# Reading a minibinder interface on a ferredoxin-type protein

A serine in an exposed loop of the target meets the starting binder through hydrogen bonding, backbone pairing and side-chain packing. The target is a 4Fe-4S ferredoxin-type domain-containing protein from Thermoplasmata, and its partner is a 94-residue minibinder.

Target sequence: MYVKVNADRCSGCRECELVCSTYHFGVSNPKRSGIRIEKRGLTEDIPRVCVHGNGCRYECISACKFDAIKKDDGGIVRIDHEKCVGCGACARACPLNAIWTFEGKAYKCDLCGGEPRCVKVCSQGALEVVR

Starting binder: GPPSLKERYFEFMLEFLKQIRLMRRDGRNLSYEEVRNVLKKEVGMSEENVQIALDHIYIGTDPEAEERAHYTVEQMKPVAKKLKIYLKRLGLLQ

Folding the sequences together gives this model.
């Protein structure tokens, strides 16, 4: 399972970032979101979100020297913020640029445990759950 | 599963802010300053709550909104409540 991106449909409204950060951390702050909208040039809005092995080789797990990133039994790749120190190795290693750091921690999608809120809030159909 | 109480307030706030953003007057969309005036003068928000609302509405276009954005559910609740009352009064809330 992962969130598939159709960037051509993305409007750049960034509501997905707001809902993700609020759901996971109780604060509306795009820098703590597990999905980020990358603005390229004047006209492109590219959602970046982890594919949980569906297009990568788990480079983030291999790069983490603090044992903070693991794949669970359901195939969801998670960052343990108790162990994460925000070193950025996972962000640099991710081939999809779907991980970033903020204030000493790394952030990435965890699929909300199976019901992604970003897909629910996206009014443009730019985000889709693939099972 | 059904949304938690905190999830409900936030989802309501985003929906309410979208209604404000989509308001039209004289056949056109409102400017940033016109939206600010609606929130301050018609909705009756404090300056702090106006800024919270504007940062959520314009997060996609205003880089300073991203720099300011760190709003707890407790800070956002009064924004959502005032928007709900206002939109109900106008007949725009479903």
């Amino acid at each position: 399972m992962y969130v598939k991106v159709n960037a051509d449909r993305c409007s750049g409204c960034r509501e997905c970032e707001l809902v993700c950060s609020t759901y996971h951390f109780g604060v509306s702050n795009p820098k703590r979101s597990g999905i980020r909208i990358e603005k390229r040039g004047l006209t492109e809005d590219i959602p970046r979100v982890c594919v949980h092995g569906n297009g990568c080789r788990y480079e983030c797990i291999s790069a983490c020297k603090f044992d903070a990133i693991k794949k669970d039994d359901g195939g969801i790749v998670r960052i343990d913020h108790e162990k994460c120190v925000g070193c950025g190795a996972c962000a640099r290693a991710c081939p999809l640029n779907a991980i970033w750091t903020f204030e000493g921690k790394a952030y990435k999608c965890d699929l909300c445990g199976g019901e992604p809120r970003c897909v629910k809030v996206c009014s443009q159909g730019a985000l889709e759950v693939v099972r | 599963g059904p949304p938690s109480l905190k999830e409900r307030y936030f989802e309501f706030m985003l929906e309410f802010l979208k209604q404000i953003r989509l308001m039209r007057r004289d056949g056109r969309n409102l400017s940033y300053e016109e939206v600010r005036n609606v929130l301050k003068k018609e909705v009756g928000m404090s300056e702090e709550n106006v800024q919270i609302a504007l940062d959520h509405i314009y997060i996609g276009t205003d880089p300073e909104a991203e720099e300011r954005a760190h709003y707890t559910v407790e800070q956002m609740k009064p924004v959502a409540k005032k928007l709900k009352i206002y939109l109900k009064r106008l007949g725009l809330l479903q």

All structures and binding effects here are computed, and only experiments could confirm them. Each step mutates the current lead, the best binder so far.

## The first helix and the loops

Problem: Step 1 is His56Lys+Glu66Arg. Binder His56 touches target Leu18 and hydrogen-bonds to Ser28, while binder Glu66 forms salt bridges with target Arg14 and Arg36. What is the predicted effect on binding?

Solution: Decline. It is large, with no reliable pose. Arg66 probably repels the target arginines, though Lys56 may contribute.

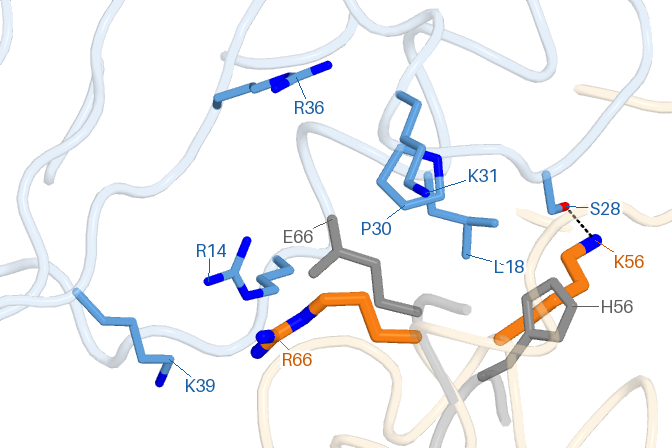
His56Lys+Glu66Arg near target Arg14, Ser28 and Arg36, with old side chains gray, new ones orange and target residues blue. Each close-up shows one of several predicted models, with close polar atoms joined by dashes; the description keeps to bonds found in a majority of the models.

Problem: Step 2 is Phe10Leu+Val73Asp. Binder Phe10 rests on target Leu18, Val19 and Thr22, and binder Val73 pairs backbones with target Gly26. Is predicted binding better, worse or the same?

Solution: Far worse, with the placement uncertain. Leucine may underfill the nonpolar patch, or aspartate may be costly to shield from water.

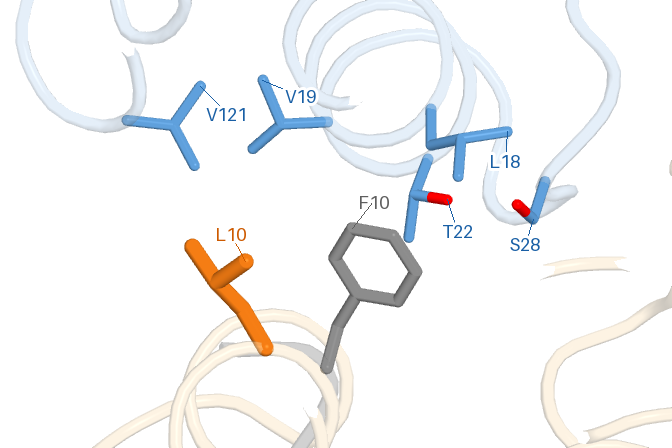
Phe10Leu overlaid on the earlier pose, near target Leu18, Val19 and Thr22.

Problem: Step 3 is Glu7Arg+Lys18Glu. Binder Glu7 touches target Tyr23 and pairs with Arg117, and binder Lys18 pairs with target Glu15. Does modelled binding improve?

Solution: No, it falls sharply, and no clear pose emerges. Both mutations put like charges together, a plausible cause.

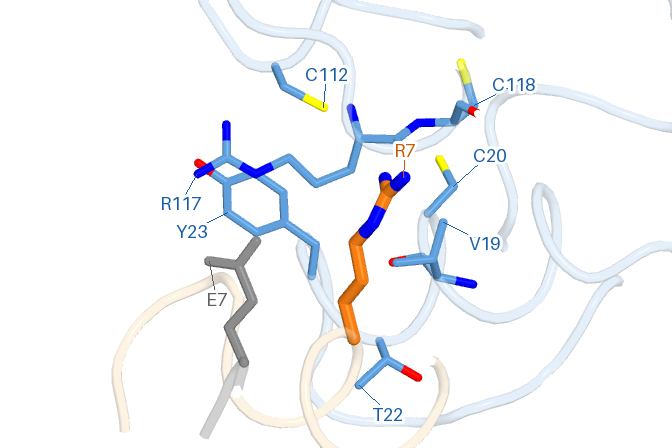
Glu7Arg overlaid near target Tyr23 and Arg117.

Problem: Step 4 is Leu14Val+Thr72Ile. Binder Leu14 grazes target Leu18 and Val121, and binder Thr72 brushes target Gly26 and Val27. Is this a stronger binder?

Solution: No, it is predicted to be much weaker, with no settled pose. Such light contacts do not explain the loss.

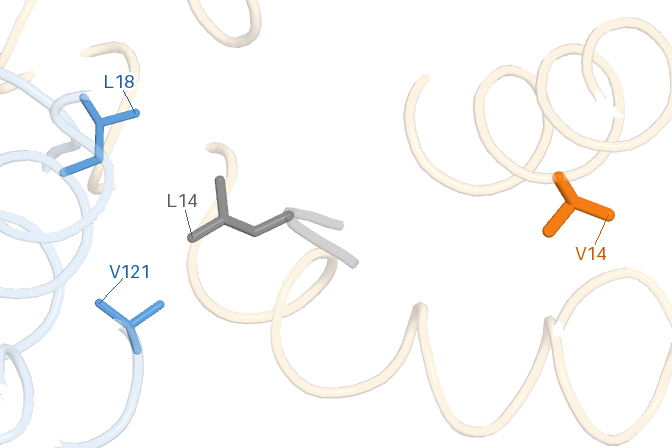
Leu14Val overlaid near target Leu18 and Val121.

Problem: Step 5 is Asp26Lys+Ile59Val. Binder Asp26 has no lasting contact, while Ile59 nestles against target Arg14, Leu18 and Pro30. Does this undermine the current lead?

Solution: Yes, predicted binding suffers badly and the pose is unresolved. Valine, a carbon shorter, may leave a gap.

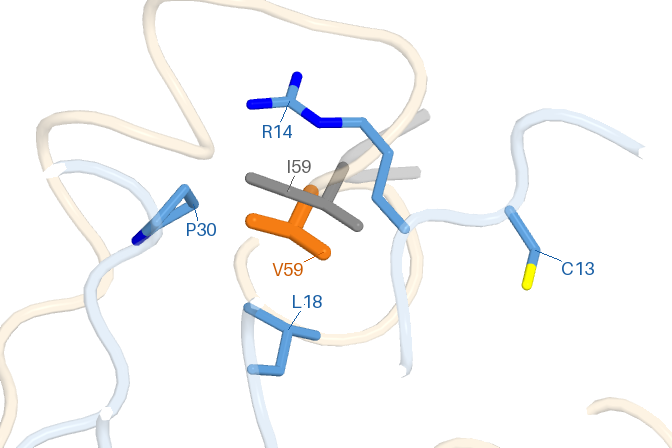
Ile59Val overlaid near target Arg14, Leu18 and Pro30.

Problem: Step 6 is Phe10Tyr+Tyr71Gln. Binder Phe10 covers the patch around target Val19, and binder Tyr71 pairs backbones with target Ser28. Which word describes the expected change in binding?

Solution: Decline, a steep one, without a dependable pose. The added hydroxyl may suit the patch poorly, or the binder loop may need its ring.

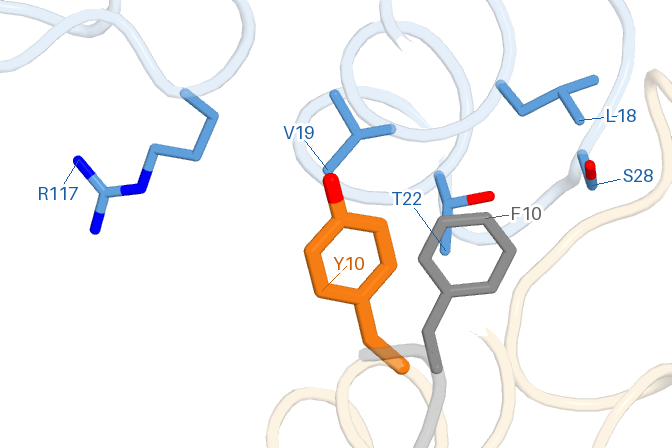
Phe10Tyr overlaid near target Leu18, Val19 and Thr22.

## Around the target's serine loop

Problem: Step 7 is His70Tyr+Thr72Trp. Binder His70 touches target Val27 and hydrogen-bonds to Asn29, while binder Thr72 skims the same loop. Does predicted binding rise, fall or hold?

Solution: It falls a long way, leaving the pose in doubt. The larger rings may crowd the paired loops.

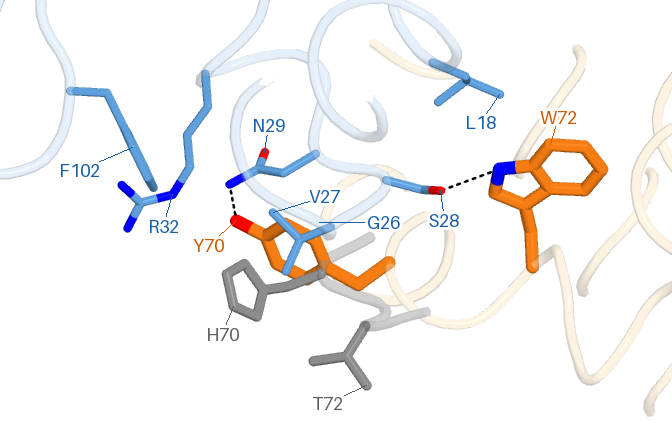
His70Tyr+Thr72Trp near target Gly26, Val27 and Asn29.

Problem: Step 8 is His56Phe+Ala69Leu. Binder His56 hydrogen-bonds to target Ser28, and the backbone of binder Ala69 to target Asn29. Does this help binding?

Solution: No, the prediction is far worse, with no trustworthy placement. Phenylalanine lacks histidine's hydrogen-bonding nitrogens, and both mutations add bulk, so either could be responsible.

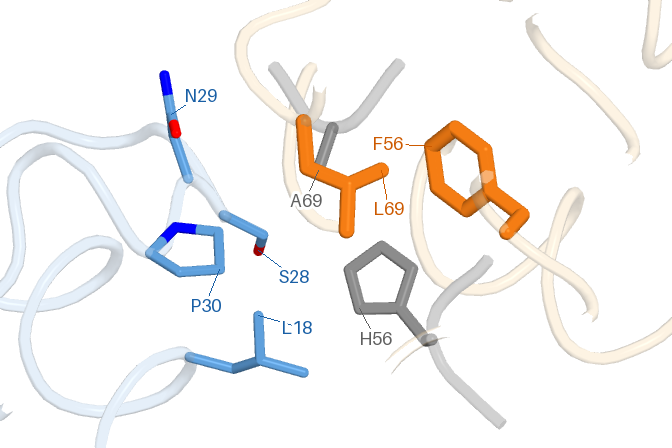
His56Phe+Ala69Leu near target Leu18, Ser28 and Asn29.

Problem: Step 9 is Glu66Asp+Ala69Asn. Binder Glu66 bridges target Arg14 and Arg36, and binder Ala69 bonds to target Asn29. Is modelled binding stronger?

Solution: No, much weaker, and the pose is unclear. Aspartate keeps the charge but may lack the reach, and Asn69 could also disturb the loop.

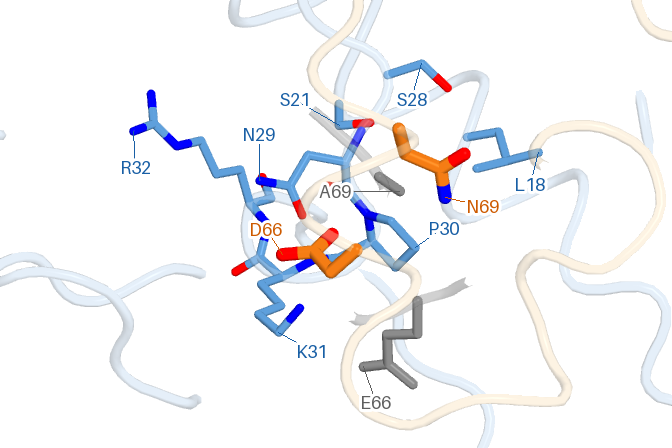
Glu66Asp+Ala69Asn overlaid near target Asn29, Pro30 and Lys31.

Problem: Step 10 is Ile59Glu+Glu66His. Binder Ile59 lies against target Leu18 and Pro30 and, like binder Glu66, engages target Arg14. Does this erode the current lead's predicted binding?

Solution: Yes, severely, with no firm pose. Lost nonpolar packing and lost charge pairing are both likely costs.

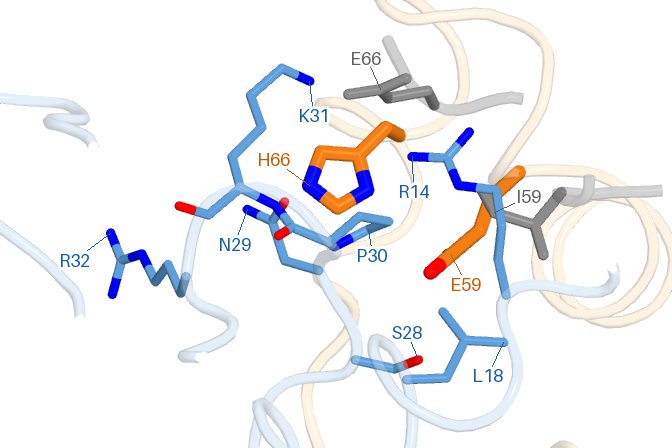
Ile59Glu+Glu66His overlaid near target Arg14, Leu18 and Pro30.

Problem: Step 11 is Ala69Ser+His70Trp. Both original residues hydrogen-bond to target Asn29. What happens to computed binding?

Solution: Decline. Binder Trp70 keeps its bond and reaches target Phe102, and binder Phe10 gains target Ser28. Binder Ser69 touches target Pro30 but loses the backbone bond to Asn29, which may outweigh those gains.

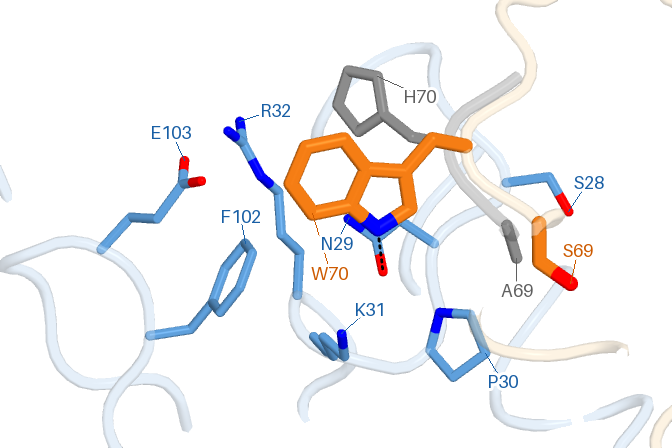
Ala69Ser+His70Trp near target Asn29, Pro30 and Phe102.

Problem: Step 12 is Phe10Tyr+Val73Asn. Binder Phe10 sits by target Val19, and binder Val73 against target Gly26. Is the prediction better, worse or unchanged?

Solution: Far worse, with no convincing pose. Both mutations add polarity where nonpolar packing may be preferred, but neither is tested alone.

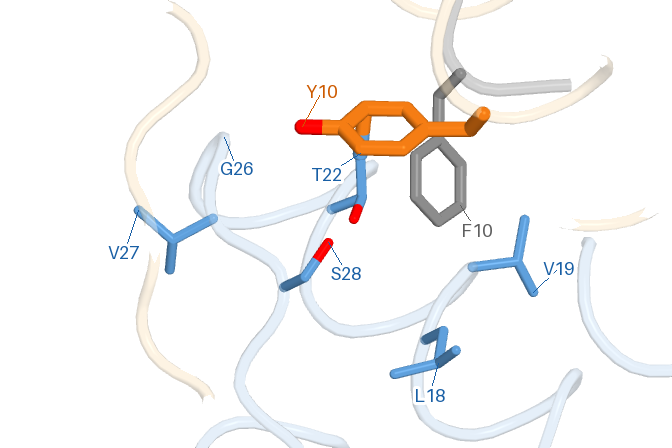
Phe10Tyr near target Leu18, Val19 and Thr22.

Problem: Step 13 is Lys18Gln+Glu66Asp. Binder Lys18 pairs with target Glu15, and binder Glu66 with target Arg14 and Arg36. Does expected binding go up?

Solution: No, it drops heavily and the placement is uncertain. Aspartate's shorter reach is again suspect, as is the lost lysine charge.

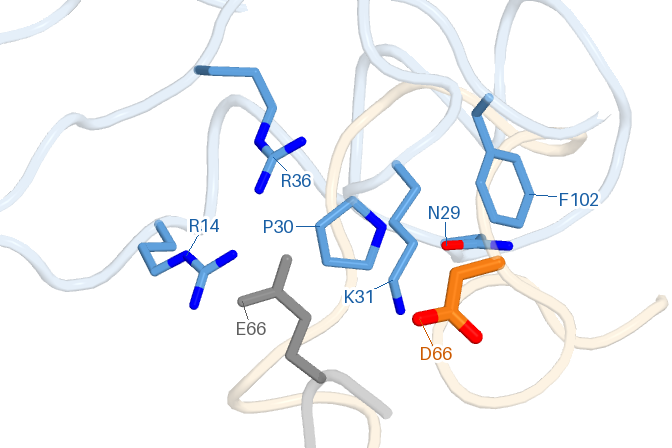
Glu66Asp overlaid near target Arg14, Lys31 and Arg36.

Problem: Step 14, still on the starting binder, is His70Asp+Lys84Arg. Binder His70 meets target Val27 and Asn29, while binder Lys84 has no regular partner. Is this a stronger binder?

Solution: Yes, it is predicted to be stronger and becomes the current lead. Binder Asp70 keeps the bond to target Asn29 and adds backbone pairing with Ser28. Binder Arg84 makes no lasting contact, so a better-seated loop is the likelier cause, though unproven.

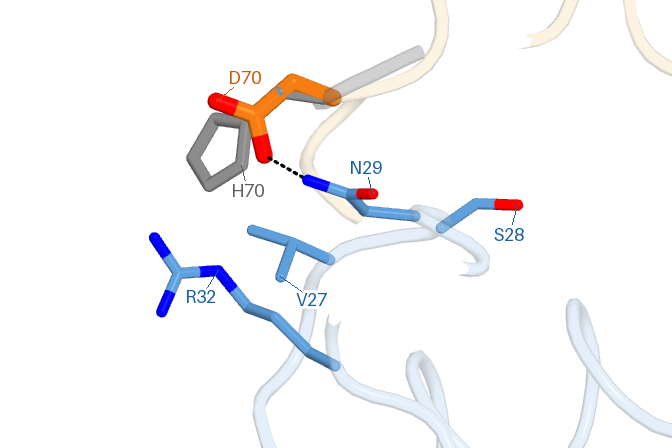
His70Asp near target Ser28, Asn29 and Arg32.

Problem: Step 15 is Tyr9Arg+Asp70Asn. Binder Tyr9 has no stable contact, while Asp70 bonds to target Ser28 and Asn29. Does this undermine the current lead?

Solution: No, predicted binding keeps pace, though neither mutation is kept. Binder Asn70 retains those bonds, suggesting that charge is not essential here, and Arg9 finds no partner. Binder Ala69 loses its bond to target Asn29, while binder Glu66 gains packing against target Arg14.

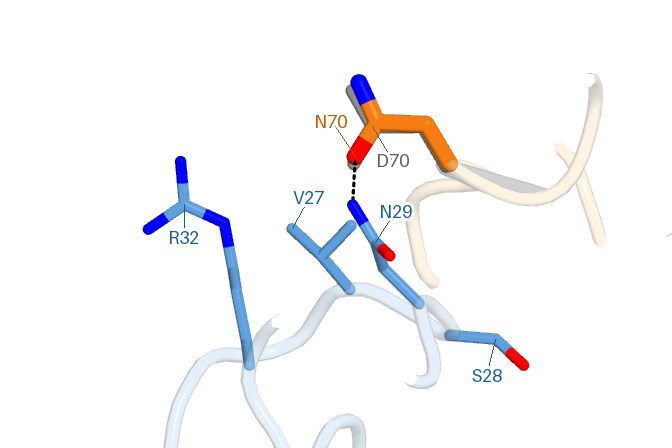
Asp70Asn near target Ser28, Asn29 and Arg32.

## The face of the first helix

Problem: Step 16 is Glu11Asn+Tyr71Asp. Binder Glu11 has no persistent contact, and Tyr71 pairs backbones with target Ser28. What verdict fits the predicted effect?

Solution: Decline, a large one, with no reliable pose. As in step 6, removing the tyrosine may unsettle the binder loop, though asparagine could also weaken the helix.

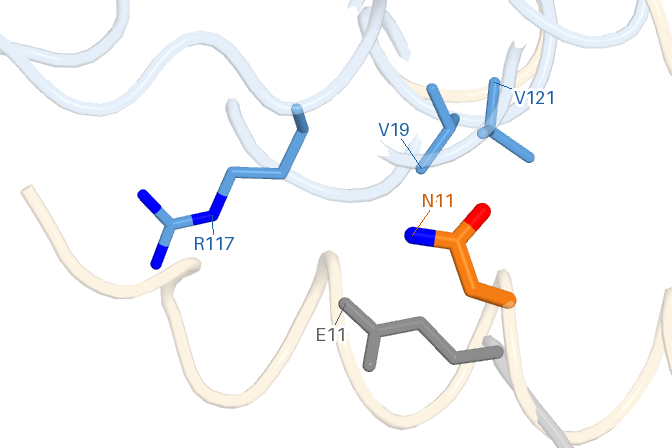
Glu11Asn overlaid near target Val19, Arg117 and Val121.

Problem: Step 17 is Glu7Leu+Tyr9Arg. Binder Glu7 touches target Tyr23 and forms a salt bridge with Arg117, while binder Tyr9 is unengaged. Is modelled binding better, worse or the same?

Solution: Better, and both mutations join the current lead. Binder Leu7 lies against target Tyr23 and Arg117, so packing may replace the salt bridge. Binder Arg9 has no steady partner but could help indirectly.

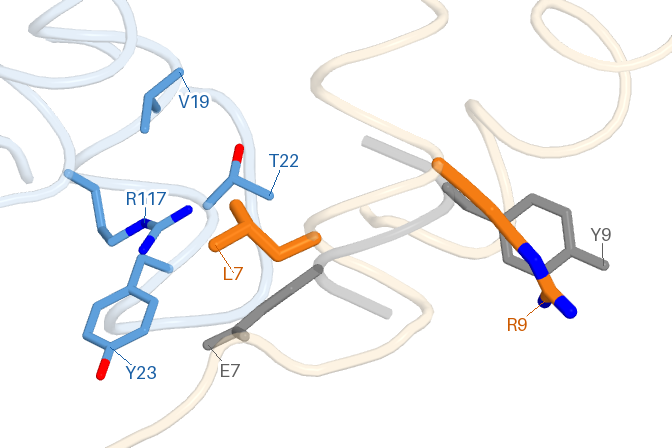
Glu7Leu+Tyr9Arg near target Thr22, Tyr23 and Arg117.

Problem: Step 18 is Leu14Lys+Ile59Val. Binder Leu14 brushes target Leu18 and Val19, and binder Ile59 rests on target Arg14, Leu18 and Pro30. Does binding improve?

Solution: No, it is predicted to be far worse, with the pose unresolved. Lysine brings charge to a nonpolar surface, and valine may again be too short.

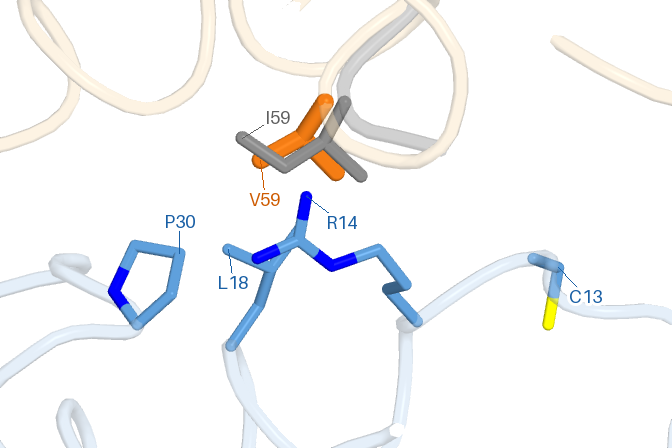
Ile59Val overlaid near target Arg14, Leu18 and Pro30.

Problem: Step 19 is Leu7Glu+Lys77Arg. Binder Leu7 leans on target Tyr23 and Arg117, and binder Lys77 has no lasting contact. Is predicted binding stronger?

Solution: Yes, much stronger, and this becomes the current lead. The restored Glu7 only grazes those target residues, and binder Arg77 finds no partner, so their own contacts do not explain the gain.

Instead, the first helix appears to shift. Binder Lys6 now meets target Tyr23, and binder Arg9 touches target Thr22 and hydrogen-bonds to the Tyr23 backbone. Binder Phe10 leaves target Leu18, Thr22 and Ser28.

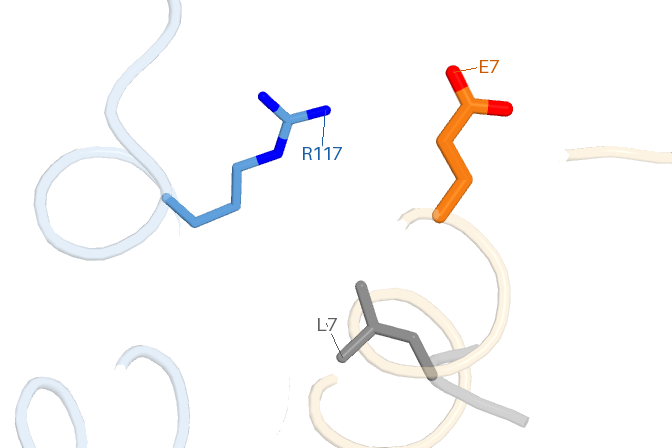
Leu7Glu near target Arg117, with the old binder laid onto the new pose.

## The whole interface

The best design overall comes from step 19. It carries Tyr9Arg+His70Asp+Lys77Arg+Lys84Arg and is predicted, with a confident pose, to bind far better than the start.

Final binder: GPPSLKERRFEFMLEFLKQIRLMRRDGRNLSYEEVRNVLKKEVGMSEENVQIALDHIYIGTDPEAEERADYTVEQMRPVAKKLRIYLKRLGLLQ

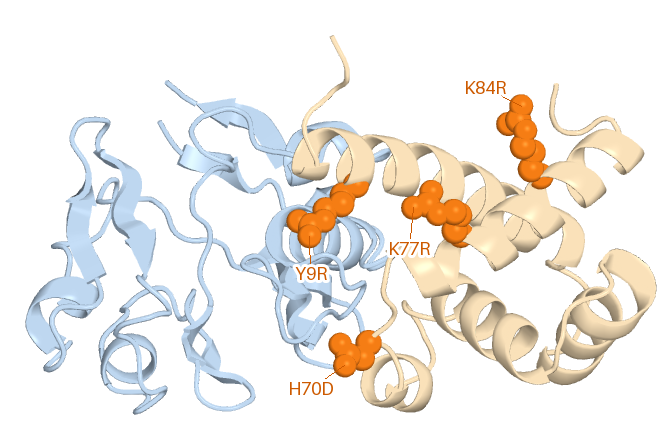
The final complex, with the target pale blue, the binder pale orange and side chains that differ from the start as orange spheres.

The predictions favor a binder whose backbone follows the target's serine loop, with binder Asp70 and Tyr71 pairing with target Ser28, binder Val73 with target Gly26, and binder Ala69 bonding to target Asn29. They favor a small polar side chain at binder position 70 and a hydrogen-bonding histidine at 56. Nearby, binder Ile59 covers target Leu18 and Pro30, and binder Glu66 has the length and charge to reach target Arg14 and Arg36.

On the first helix, the favored arrangement sets binder Lys6 and Arg9 against target Tyr23. Nonpolar binder Phe10, Met13 and Leu14 cover target Val19, Leu18 and Val121, while binder Arg21 and Arg24 pair with target Glu15.

Because the mutations come in pairs, blame for any single one is tentative. Still, the predictions argue against shortening binder Ile59 or Glu66, facing like charges across the interface, placing large rings at 70 or 72, replacing Tyr71, and adding polarity at 10, 14 or 73.